The binder covered a surface of the NADPH-dependent FMN reductase-like domain-containing protein from Bacillales where loops with exposed backbone ran beside helices bearing nonpolar side chains. It was a 66-residue minibinder that met this surface with its second and third helices and the loop between them.

Target sequence: MTPPIHVLGLLGSLRQNSRTELALNRCLEAAQQEGAETSIFDARRSPLPFCDGRDDQSLYPEAVHELRRQVAQTDALVFASPEYIGSYSAAIKNMLDFLGPDHLRGKIAGVIGVAADHSASNTVYHLSNILLRCGCWVVPIHAQIPASEIIFQQPDSASAQKLLSILDALGRDIVVTVHRHHSSKSKA

Starting binder sequence: MSKEAYEKALALSKKGNELAQSDDENDRKEADRIFGSLMSALLYAPEDDEEFKKLFDEVFDRYYSK

All structures and effects on binding were computed predictions, and none was measured. Binder helix 2 reached from target Y125 across the D117–S119 loop to P146 and I150, while helix 3 faced target Q144, S159, K162, L163 and I166. Each variant was made from, and compared with, the best design so far, called the template.

For D32->T, much weaker binding was computed. Binder D32, in helix 2, had lain against target Y125 and hydrogen-bonded to it, whereas the variant could not be placed reliably. Branched, uncharged threonine may have been a poor substitute for the carboxylate.

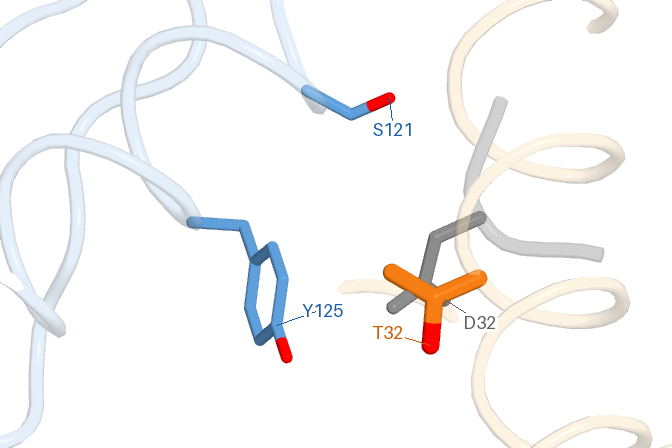
D32->T near target S121 and Y125, with the old side chain gray, the new one orange and target residues blue. Only one of the repeated predictions is pictured each time, with dashes for its possible hydrogen bonds; the discussion ignores those that don't recur across predictions.

The F56->I edit seemed to hurt predicted binding badly. The ring in helix 3 had rested on target S159, K162 and L163, and no dependable complex emerged without it. Isoleucine is also hydrophobic, so the ring's reach or shape probably mattered.

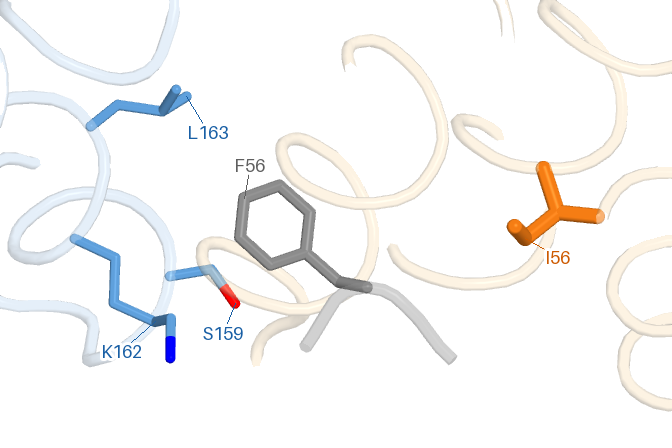
F56->I laid onto the earlier pose, beside target S159, K162 and L163.

S37->N probably improved binding in the model. Serine in helix 2 had only grazed target S119, but the longer asparagine hydrogen-bonded to its backbone, a plausible source of the gain. Binder Y63 also met target S121, while the backbone of binder R33 lost its bonds to S119 and S121. This variant became the template.

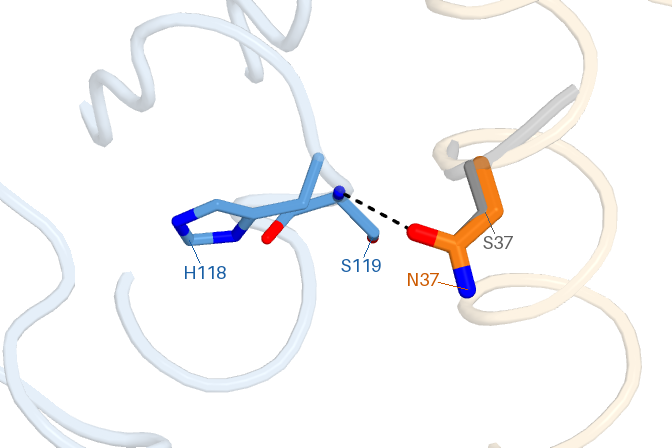
S37->N beside target H118 and S119.

According to the prediction, the E47->D variant bound worse than the template. The loop glutamate had leaned on target S157, which aspartate scarcely reached, although binder R33 regained its backbone bond to target S121. With the rest of the loop unchanged, the same charge on a shorter arm apparently fitted less well.

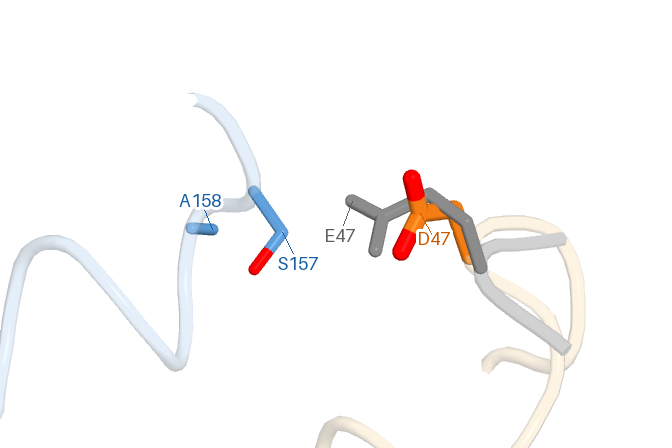
E47->D beside target S157 and A158.

F56->N was flagged for a large predicted loss of affinity. The ring's packing against target S159, K162 and L163 gave way to an uncertain binding mode. A small polar amide, like isoleucine before it, presumably could not cover this patch.

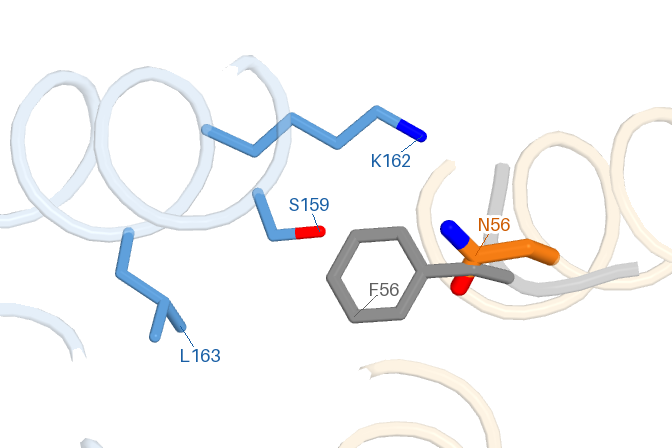
F56->N beside target S159, K162 and L163.

For G36->T/Y44->L/F56->N, the computed strength of binding shrank sharply. In helix 2, G36 had skimmed target S119, Q144 and P146, and Y44 had covered target I150. The variant found no reliable placement, but because F56->N had done the same alone, the other edits could not be judged.

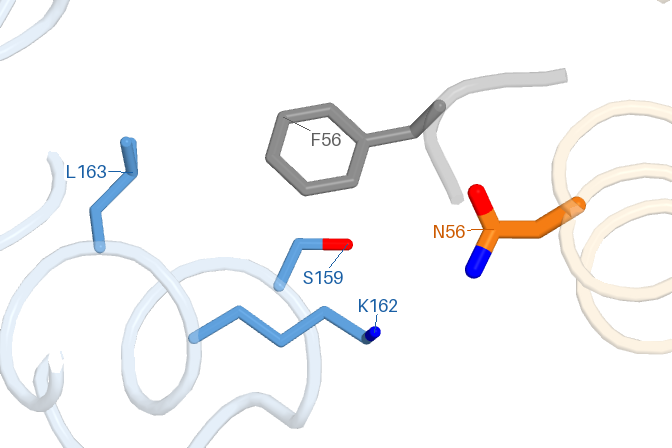
F56->N from the combined variant, laid onto the earlier pose beside target S159, K162 and L163.

The calculation for N37->T/M39->L/F60->K gave far weaker binding. Binder N37 had bonded to the target S119 backbone, M39 had touched target P146, and F60 had nestled against target K162, L163 and I166. No credible complex remained. A charge facing that largely nonpolar patch was a plausible cause, though it was not isolated.

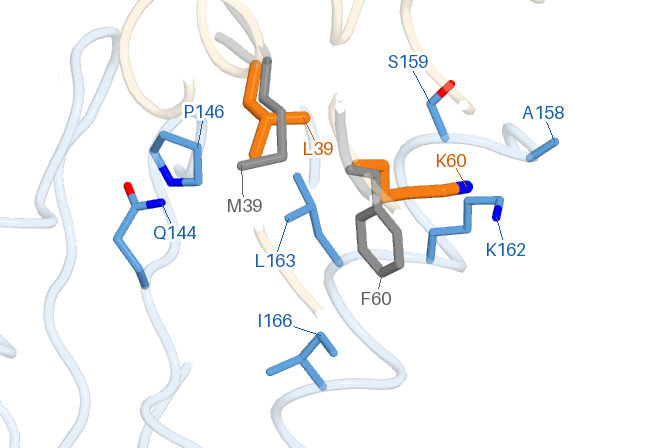
F60->K and M39->L laid onto the earlier pose, near target P146, K162, L163 and I166.

The L43->I edit seemed to help modelled binding. In the template, this helix 2 leucine contacted target I150 and S159; isoleucine kept both and added A147, perhaps because its earlier branch suited the surface. Binder R33 recovered its backbone bond to target S121, while S40 lost its bond to the target P146 backbone and F56 its contact with target K162. I43 was carried forward with N37.

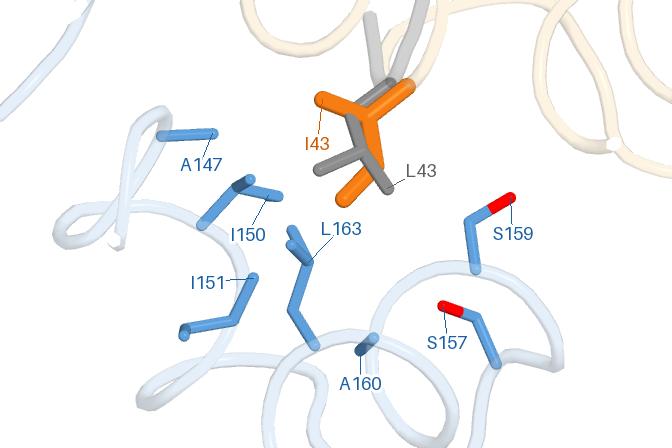
L43->I among target A147, I150, S159 and L163.

F60->W probably impaired binding, by a large predicted margin. Tryptophan met the same target residues as phenylalanine, K162, L163 and I166, and binder F56 regained K162. The contacts did not explain the loss, although the larger ring may have fitted awkwardly.

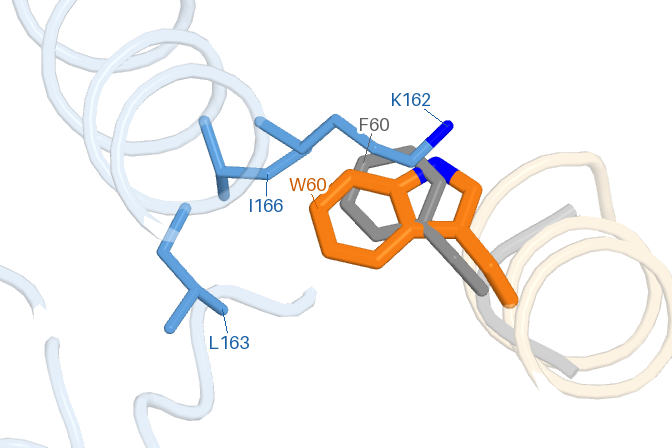
F60->W beside target K162, L163 and I166.

The P46->A/E47->D/Y63->L variant was predicted to bind better than the template. In the binder loop, A46 brushed target S159 where proline had made no lasting contact. D47 hydrogen-bonded to target S157 and S159, including the S159 backbone, whereas glutamate had only grazed S157 and A158. In helix 3, L63 kept the tyrosine's contact with target Q144 and exchanged S121 for H142.

Elsewhere, the backbone of binder D32 bonded to target Q144, and target K162 gained packing from F56 and a salt bridge from D57, while S40 stopped packing against target H118. Since E47->D alone had been unfavorable in an earlier template, its value probably depended on its surroundings. Removing proline may have let the loop settle differently, but no single edit could be credited. All three entered the template.

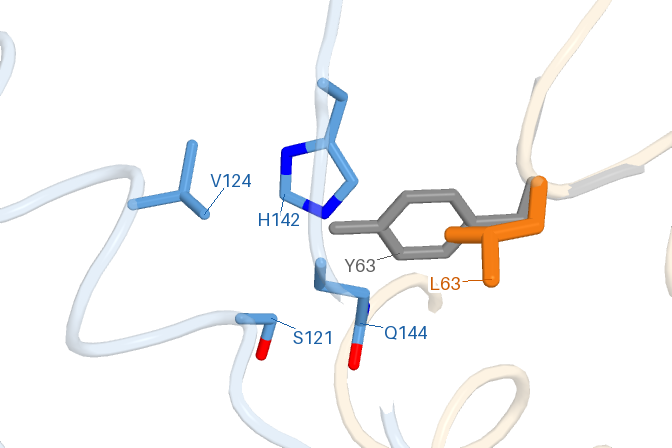
Y63->L among target S121, V124, H142 and Q144.

Y64->W raised a flag for a steep fall in predicted affinity. Near the end of helix 3, tyrosine had hydrogen-bonded to the target Q144 backbone and lain against L163 and I166. Tryptophan, which lacks the hydroxyl, kept only I166. Binder M39 and S40 also lost their packing on target P146, and S40 its bond to the D117 backbone, suggesting that the disturbance spread to helix 2.

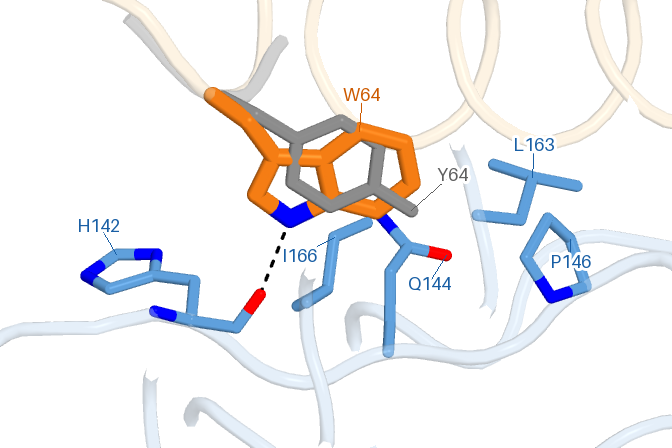
Y64->W near target Q144, P146, L163 and I166.

For K29->Y/M39->I/Y64->K, the expected strength of binding dropped greatly. Binder position 29, in helix 2, moved from target Y125 to N122, and I39 added target L163 to P146. K64 held none of the tyrosine's contacts, and the bonds from binder D32 to target Q144 and from S40 to target D117 disappeared. Losing Y64 may again have contributed, although the edits were not separated.

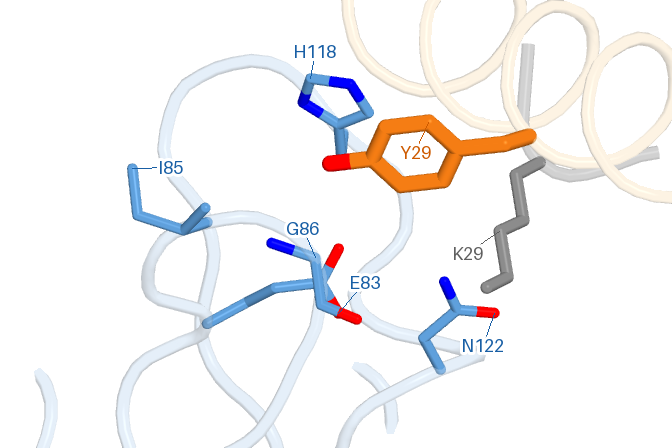
K29->Y near target E83, I85, H118 and N122, with the old binder laid onto the new pose.

Much weaker binding was computed for D32->R/N37->I/Y64->V. Binder R32 merely brushed target Y125 and Q144, I37 lost the bond to the target S119 backbone, and V64 retained only target I166. Although binder M39 gained target L163, L63 left H142 and Q144, and S40 lost its bond to D117. Each edited position had given up hydrogen bonding, so the cost may have been shared.

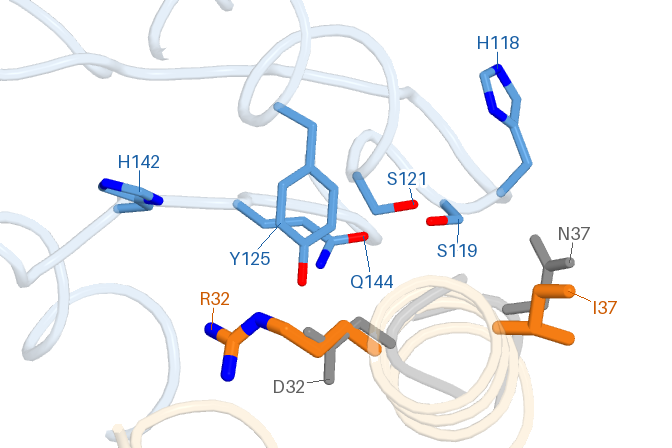
D32->R and N37->I near target S119, S121, Y125 and Q144.

The G36->N/M39->I/F60->E edits appeared to hurt severely in the prediction, leaving no trustworthy arrangement of the complex. Asparagine added bulk where binder G36 lay close to target S119, Q144 and P146, and isoleucine replaced the flexible methionine on P146. Glutamate put a charge where F60 had covered target L163 and I166. Crowding or lost hydrophobic packing could have been responsible.

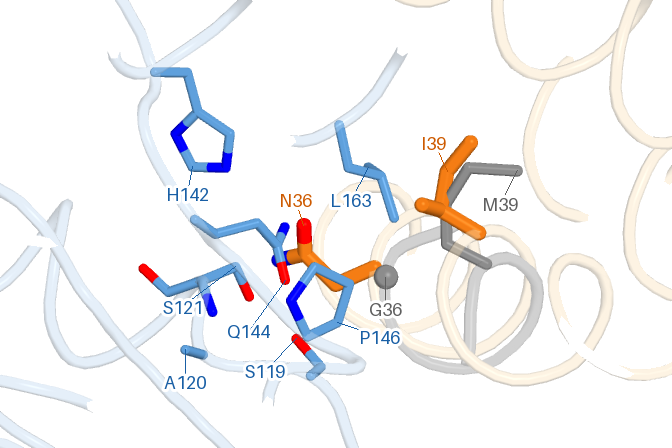
G36->N and M39->I laid onto the earlier pose, near target S119, Q144, P146 and L163.

E50->P probably made little difference to predicted binding. Neither residue, near the start of binder helix 3, held a steady target contact, and proline is often tolerated in a helix's first turn. The template was unchanged.

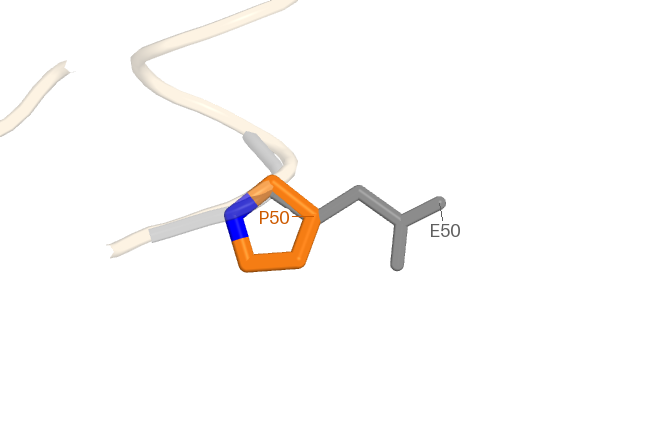
E50->P, with no target residue close enough to be drawn.

According to the prediction, F56->Y/F60->I/L63->R bound far worse than the template. Binder F56 and F60 had together covered target S159, K162, L163 and I166, and L63 had met H142 and Q144. The variant had no well-defined position on the target. Adding a hydroxyl, removing a ring and introducing a charge together presumably spoiled this nonpolar face of helix 3.

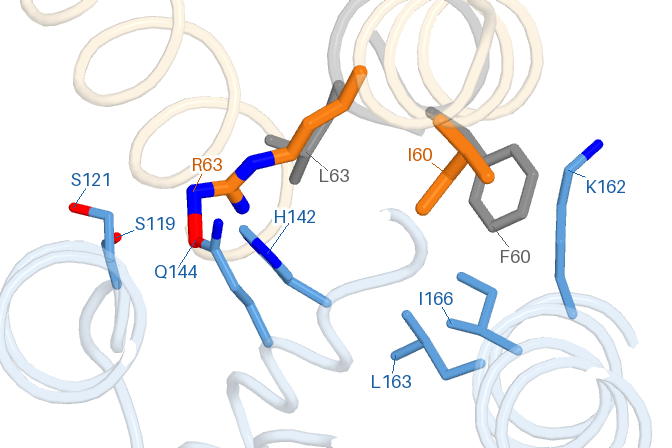
F60->I and L63->R near target H142, Q144, K162, L163 and I166.

K14->R was flagged as about neutral for predicted affinity. The edit preserved a positive charge in binder helix 1, where neither side chain made a persistent target contact. It was not carried forward.

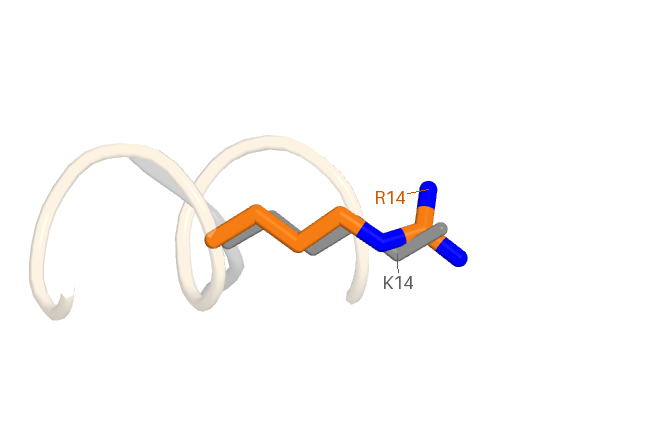
K14->R, with no target residue near enough to appear.

The best design overall carried S37->N/L43->I/P46->A/E47->D/Y63->L. It was predicted to bind far better than the starting design, through a confidently modelled interface.

Final binder sequence: MSKEAYEKALALSKKGNELAQSDDENDRKEADRIFGNLMSALIYAADDDEEFKKLFDEVFDRLYSK

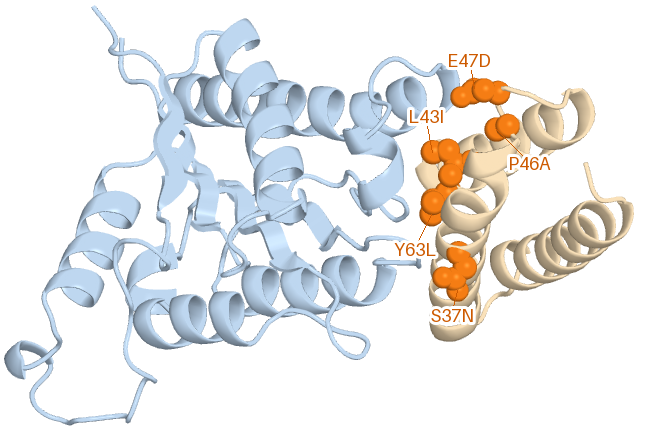
The final complex, with the target pale blue, the binder pale orange and side chains that differ from the start as orange spheres.

Taken together, the predictions favored a closely fitted hydrophobic face bordered by hydrogen bonds. On binder helix 3, this meant phenylalanines at 56 and 60 against the target patch around K162 and L163, and a tyrosine at 64 that both packed and bonded to the target Q144 backbone. On helix 2, they favored aspartate at 32 for target Y125, asparagine at 37 for the S119 backbone, and isoleucine at 43 for A147, I150 and S159. Binder S40 and D57 supplied further polar contacts but were never varied. Aspartate at 47, bonding to target S157 and S159, was favored only in the design that also held I43, A46 and L63.

The predictions argued against smaller or polar replacements for binder F56, threonine at 32, and tryptophan at 60 or 64. Charges at 60, 63 or 64 and added bulk at 36 also looked unfavorable, though only in combined edits. Away from the interface, the edits at binder positions 14 and 50 offered no predicted gain.